# Minibinder substitutions against a MazG-like domain

The target is NTP pyrophosphohydrolase MazG-like domain-containing protein.

Target sequence: MNKLSNLCHTVAVEKGFWDKERNIGEALMLIVTELSEAMEAHRVQDHENFKEELADTFIRLFDLCGGLKIDIEEEIEKKANKNKARPYKHGKIC

Starting binder: DGDDKDFSAKEIIELAEELIKAANAFIEELEEDIKELEKEAKKSDDKDEKKKLKEIIEILETAAELLEMMADALKAILEAVKKKNKS

Backbone model:
């Protein structure tokens, strides 16, 4: 996760996306745009475009995380550990 | 005016919250669609159709897992923005 976040941010920096002070709101709107495209691809059953648009959504997300210096692996691990404390679904013991 | 280039912290927080809500709603939609596709695959007598349906199901299941991770990442971004504003 952090390696992908760093890669996505590095590529975005190389392409000039961070040459100016990046507006967090603008970055979030780009994520909205890519997610909306993925949702439309799913609605029309275009599974190849769905995979592409969803990947673009995550590229934008990881770039933003990298730019904000958020340790995305640590944050996901914290939430995953909280979920481990919950009972196993359907009565099975984890 | 119609210039949205400069978002306030409140607007950024609201946008992140709406995006989390949209991601969670899409996850629910995908999970419902997966259930319907599983029913179709179970009923089908056509091996090629079953294979295609199962491939689509795998795509949607993977997408739902990724969207859960995205919602978690957006919550982390939201908390970082809130923390920066309190300081």
């Amino acid at each position: 996760m952090n390696k992908l976040s760093n890669l996505c941010h590095t590529v975005a920096v190389e392409k000039g996306f961070w040459d100016k002070e990046r507006n967090i709101g603008e970055a979030l709107m780009l994520i909205v745009t890519e997610l909306s495209e993925a949702m439309e691809a799913h609605r029309v059953q275009d599974h190849e475009n769905f995979k592409e648009e969803l990947a673009d959504t995550f590229i934008r997300l990881f770039d933003l995380c990298g730019g904000l210096k958020i340790d995305i692996e640590e944050e996901i691990e914290k939430k995953a550990n909280k979920n481990k404390a919950r009972p196993y679904k359907h009565g099975k013991i984890c | 005016d119609g210039d949205d280039k400069d978002f306030s912290a409140k607007e950024i927080i609201e946008l992140a919250e709406e995006l989390i809500k949209a991601a969670n709603a899409f996850i629910e939609e995908l999970e419902e669609d997966i259930k319907e596709l599983e029913k179709e695959a179970k009923k089908s007598d056509d091996k090629d159709e079953k294979k295609k349906l199962k491939e689509i199901i795998e795509i949607l299941e993977t997408a739902a897992e990724l969207l859960e991770m995205m919602a978690d990442a957006l919550k982390a971004i939201l908390e970082a923005v809130k923390k920066k504003n309190k300081s």

Every structure and every effect on binding here is computed, not measured.

## 1. L60→Y/A80→Y

Binder L60 rests against target H42, and binder A80 against target I70. Prediction places this variant above the starting binder, making it the working design. Y60 keeps target H42, adds F50 and hydrogen-bonds to H47, while Y80 meets target I24 and L68. The larger rings probably fill unused space, though either could supply the gain.

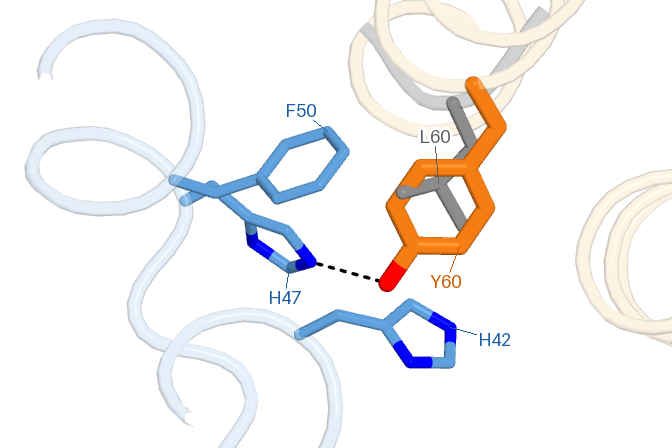
L60→Y beside target H42, H47 and F50, with the old side chain gray, the new one orange and target residues blue. The close-ups each come from a single predicted structure, whose polar contacts are dashed; the text goes by what most predictions agree on, which may be fewer bonds.

## 2. E65→D/L66→M/L67→F/A73→E

Binder L66, L67 and A73 touch target F58, L54 and L61 respectively; binder E65 has no steady partner. Predicted binding falls sharply, and the working design stands. M66 adds target L54, F67 adds target L35, and E73 lies against target L61 and I72. Burying glutamate among hydrocarbons plausibly outweighs the added packing.

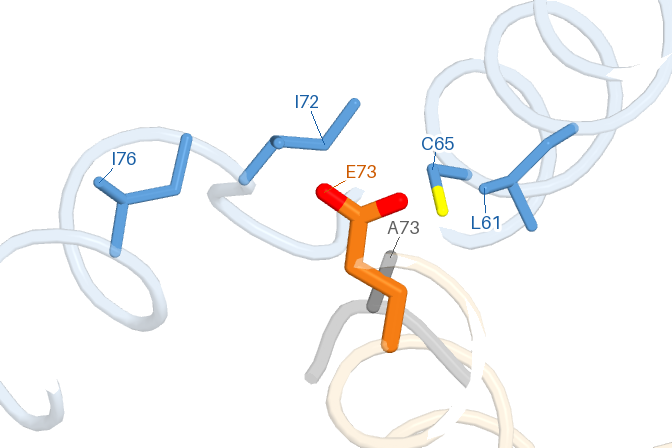
A73→E among target L61, C65, I72 and I76.

## 3. L15→I/A16→T/L66→M/D72→I

Binder L15 touches target L28 and M29, and A16 grazes target L28. Binder L66 meets target F58, and D72 meets target K79. With these substitutions the modelled complex is tighter, and all are carried forward. Binder I72 now spans target E75, I76 and K79, and M66 adds target L54, which binder L67 releases. I15 and T16 keep the same partners, so broader nonpolar packing along the second helix is the likelier cause.

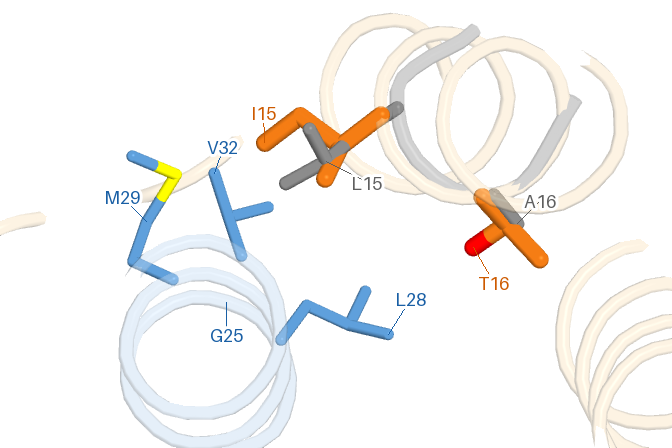
L15→I/A16→T near target G25, L28, M29 and V32.

## 4. D6→G/A9→L/A23→V/E58→Q

None of these binder positions has a steady target contact. The variant is predicted to outperform the working design and replaces it. L9 settles against target E21, G6 grazes target R22, V23 grazes target L35, and Q58 stays free. Extending the interface along the first helix may help, but no substitution is isolated.

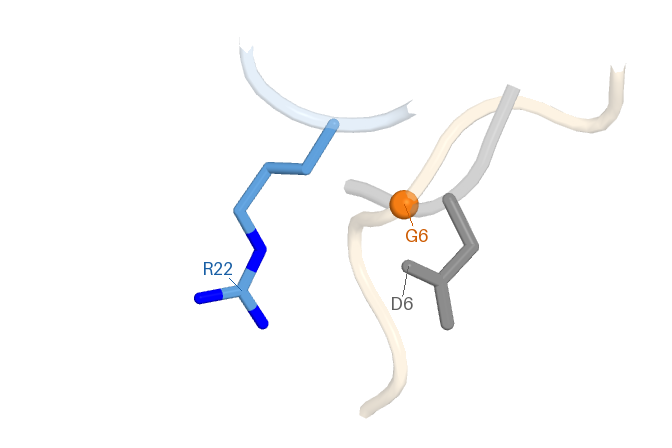
D6→G near target R22.

## 5. V23→W/I56→N/M70→N/I72→K

Binder V23 grazes target L35, and I56 meets target H47. Binder M70 covers target T57, F58 and L61; binder I72 covers target E75, I76 and K79. Computed binding drops steeply, and the variant is discarded. No reliable binding arrangement emerges, so lost nonpolar packing and crowding by tryptophan are only possibilities.

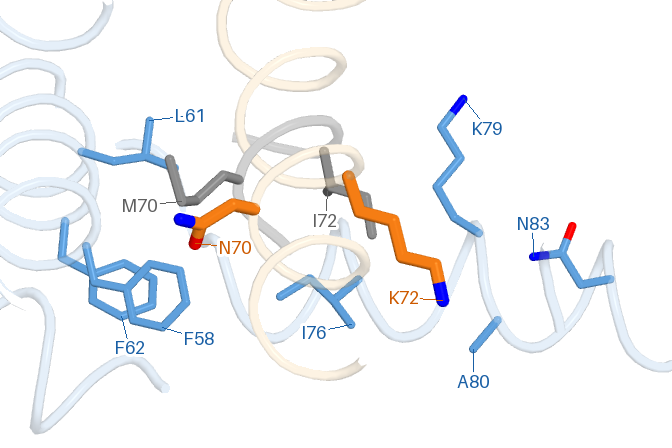
M70→N/I72→K with target F58, L61, F62, I76 and K79.

## 6. L19→V/F26→W/I59→W/M70→H

Binder L19 touches target I31 and V32; F26 touches target M39, H42 and F50; I59 touches target F50 and K51; and M70 sits around target F58. The predicted complex is weaker, so the working design stays. Both tryptophans broaden their packing, W26 hydrogen-bonds to target H42, and H70 to target T57 and the F58 backbone. However, V19 hardly reaches the target, and binder Y60 loses its hydrogen bond. The new bonds may not repay those losses and the burial of polar histidine.

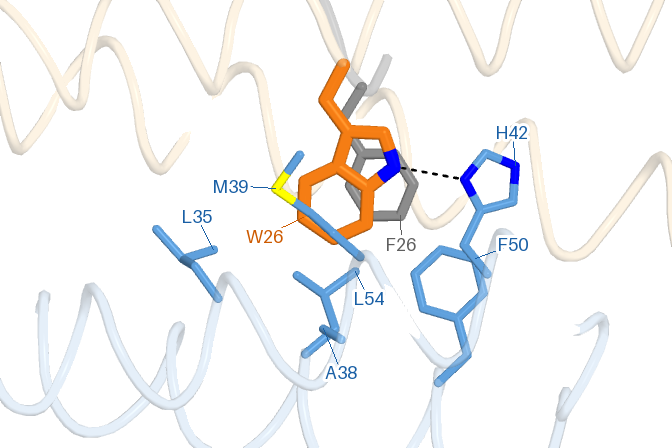
F26→W beside target A38, M39, H42 and F50.

## 7. F26→N/A63→F

Binder F26 and A63 share target F50, with F26 also covering target M39 and H42. Prediction puts the variant far below the working design, which remains. N26 retains only target M39, while F63 reaches target F50, K51 and L54. A ring at 63 apparently cannot replace the one at 26, and may itself crowd the site.

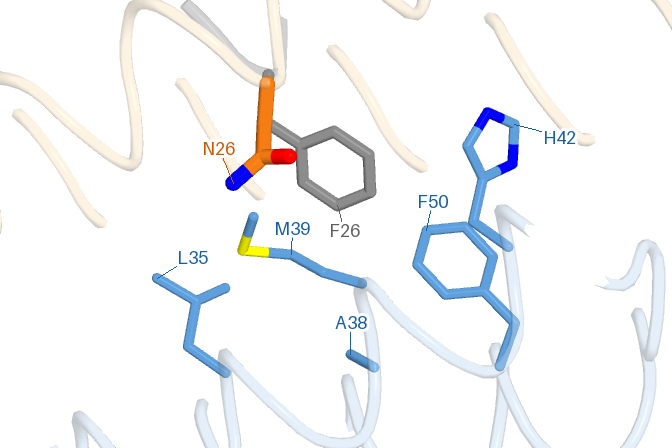
F26→N beside target M39, H42 and F50.

## 8. A63→G/M69→L

Binder A63 touches target F50, and M69 touches target F58 and I76. Predicted binding is about flat, and neither substitution is kept. L69 preserves methionine's partners, suggesting that another nonpolar chain serves equally well. G63 hardly reaches the target, perhaps offset by binder F26 gaining target L35 and A38.

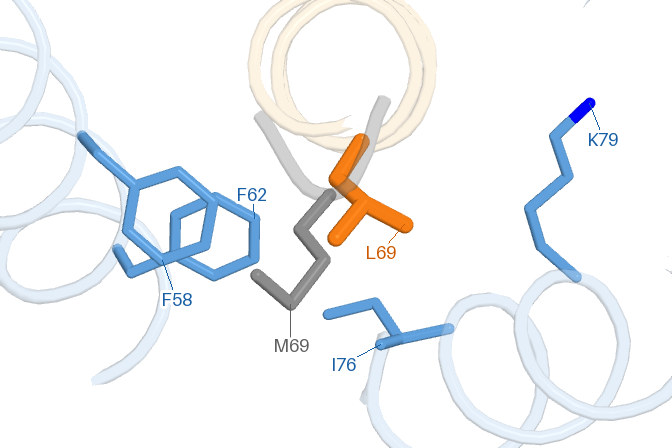
M69→L near target F58, F62, I76 and K79.

## 9. E31→S/D33→E

Binder E31 has no steady partner, while D33 hydrogen-bonds to target H42. Modelled binding is essentially no different, leaving the working design in place. S31 stays free and E33 keeps the bond, so either carboxylate seems adequate.

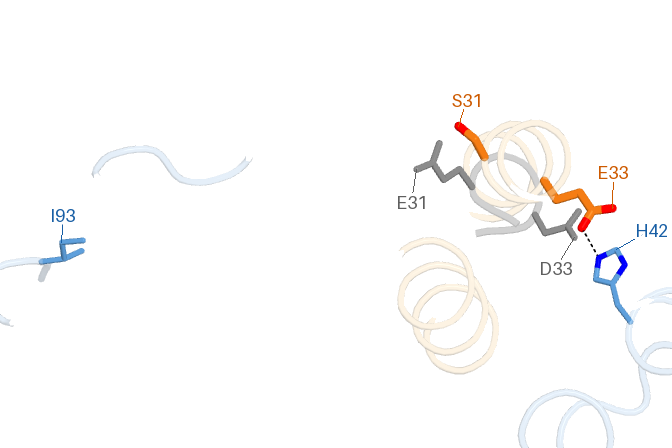
E31→S/D33→E with target H42 and I93.

## 10. L67→E/E68→L/I72→T/I77→K

Binder L67 touches target L54, binder I72 spans target E75, I76 and K79, and binder E68 is free. Binder I77 nestles among target L64, C65, L68 and I70. The variant ranks far below the working design in prediction and is dropped. Its placement on the target is uncertain, but putting charges into nonpolar sites at 67 and 77 is a likely cost.

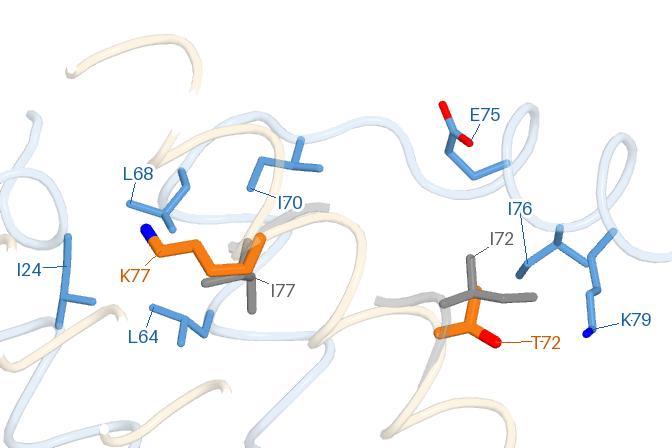
I77→K/I72→T, overlaid on the working design's pose, near target L64, L68, I70, E75, I76 and K79.

## 11. L9→F/F26→K/L67→R/Y80→E

Binder L9 meets target E21, F26 the patch around target F50, and L67 target L54. In the working design, Y80 touches target L68 and I70 and hydrogen-bonds to target D19. Expected binding is down sharply, and nothing is retained. No dependable pose is found. Charged chains probably fit poorly where rings and leucine covered nonpolar surface.

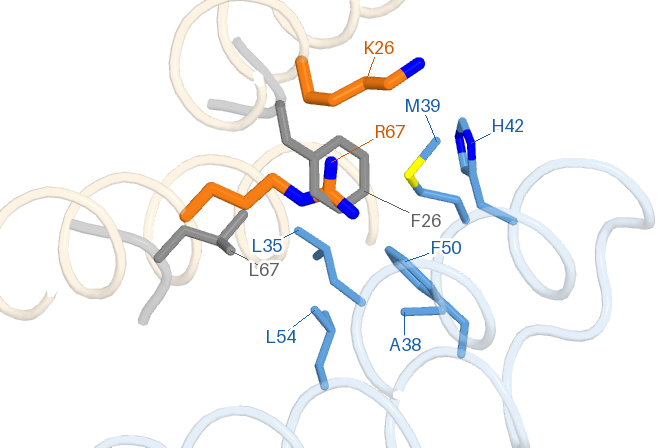
F26→K/L67→R with target L35, M39, H42, F50 and L54.

## 12. I12→Y/F26→W/I59→D/A76→L

Binder I12 touches target E21, I24 and G25, F26 and I59 share target F50, and A76 grazes target I70 and I72. The computed complex is much weaker, and the working design holds. W26 and L76 broaden their packing, and Y12 shifts to target G25 and L28. D59 forms a salt bridge with target K51 but leaves target F50. That loss, with binder F7, L9 and I15 also shedding contacts, may outweigh the gains.

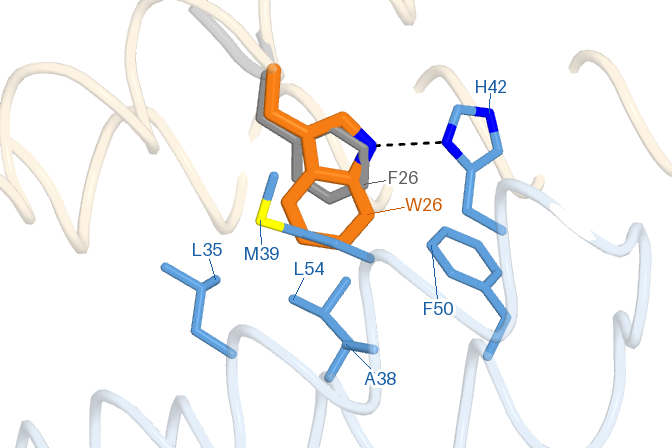
F26→W among target L35, A38, M39, H42 and F50.

## 13. L30→R/I56→R/E68→P/K84→Y

Binder L30 touches target H42 and F50, I56 touches target H47, K84 grazes target D19, and binder E68 is free. Prediction places the variant far below the working design, so it is set aside. R30 hydrogen-bonds to target H42 but loses target F50, R56 only brushes the target, and Y84 is free. P68 touches target I93, yet proline may distort the binder's helix, compounding the lost packing.

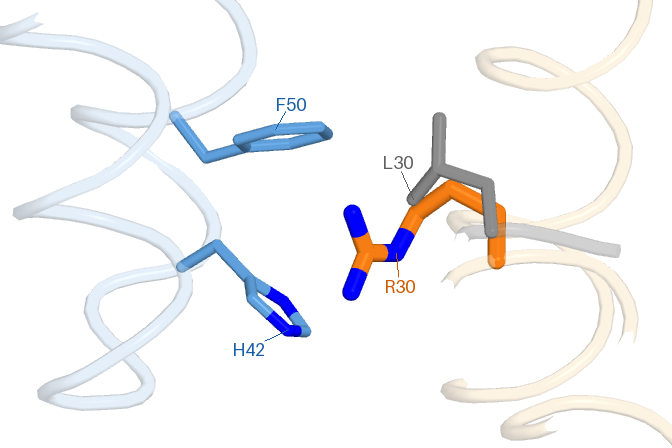
L30→R beside target H42 and F50.

## 14. E29→T/A63→G

Binder E29 touches target H42, and A63 touches target F50. Computed binding stays roughly level, and the working design is unchanged. Both smaller residues merely graze their partners while binder F26 and M70 gain packing, suggesting that the original contacts are dispensable.

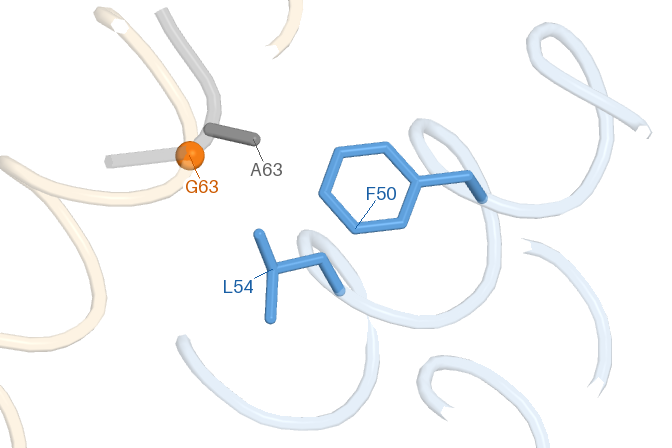
A63→G near target F50 and L54.

## 15. K86→A/S87→Q

These residues end the binder and have no steady target contact. The predicted complex is about as tight as before, and neither substitution is adopted. The replacements also stay free, which probably explains the indifference.

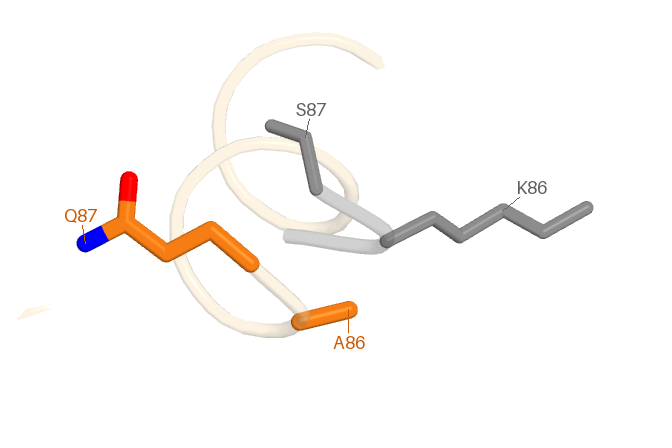
K86→A/S87→Q, with no target residue close enough to draw.

## 16. M69→I/K82→E

Binder M69 touches target F58 and I76, while binder K82 is free. Prediction puts the variant about level with the working design, which is kept. I69 holds target F58 and trades I76 for M1 and F62, plausibly an even exchange of nonpolar surface. E82 finds no partner.

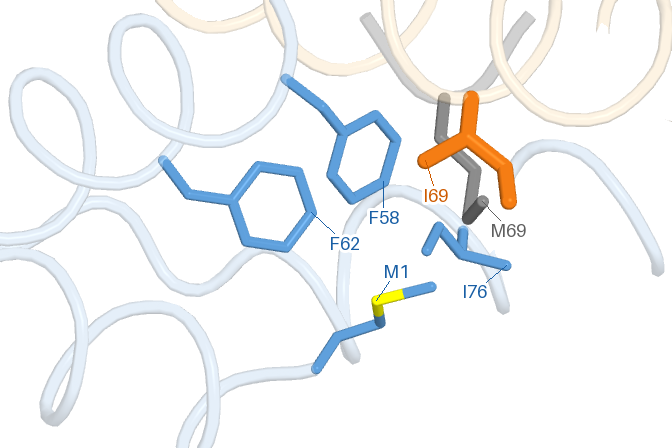
M69→I among target M1, F58, F62 and I76.

## 17. I59→K/Y80→F

Binder I59 lies against target F50 and K51, and Y80 hydrogen-bonds to target D19 while touching target L68 and I70. Predicted binding falls steeply, and the variant is dropped. K59 loses steady contact, perhaps repelled by target K51. F80 keeps the packing but lacks the hydroxyl needed for the bond. Either loss could dominate.

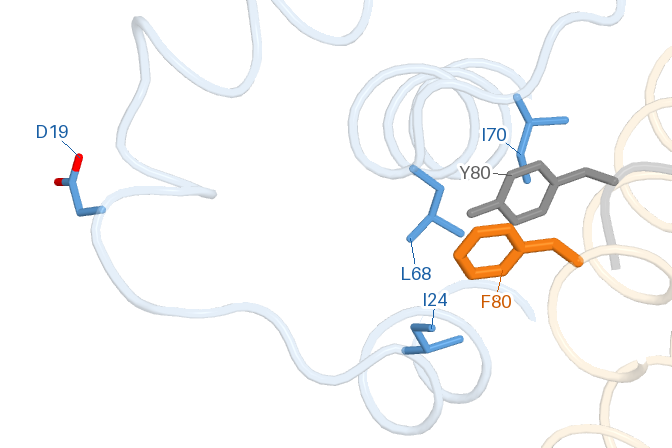
Y80→F near target D19, I24, L68 and I70.

## The final design and what the target favors

Variant 4 is the best overall, with a confidently modelled interface and predicted binding far better than the start. It carries D6→G/A9→L/L15→I/A16→T/A23→V/E58→Q/L60→Y/L66→M/D72→I/A80→Y.

Final binder: DGDDKGFSLKEIIEITEELIKAVNAFIEELEEDIKELEKEAKKSDDKDEKKKLKEIIQIYETAAEMLEMMAIALKAILEYVKKKNKS

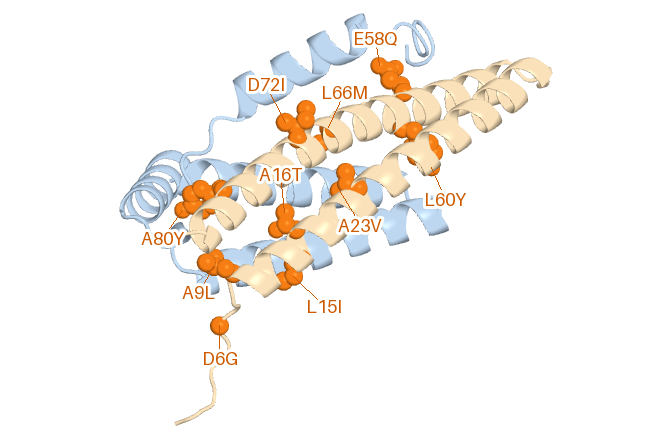
The final complex, with the target pale blue, the binder pale orange and side chains that differ from the start as orange spheres.

The predictions favor a continuous nonpolar face across both binder helices, although grouped substitutions make each position's role an inference. Binder F26, L30 and I59 supply aromatic and aliphatic cover for target F50. Binder M66, L67, M70 and a small A73 line the surface around target L54, F58 and L61. Binder L19 reaches target I31 and V32, binder I72 covers target I76, and binder I77 fills the patch around target L64 and L68. Tyrosines at binder 60 and 80 combine packing with hydrogen bonds to target H47 and D19.

The binder appears to tolerate either acid at 33, alanine or glycine at 63, other aliphatic chains at 69, and changes at its C-terminus. The predictions disfavor variants that put charged or polar side chains on the nonpolar face, notably at 26, 59, 67 and 70, or proline within the second helix. New hydrogen bonds or a salt bridge do not rescue variants that give up this packing.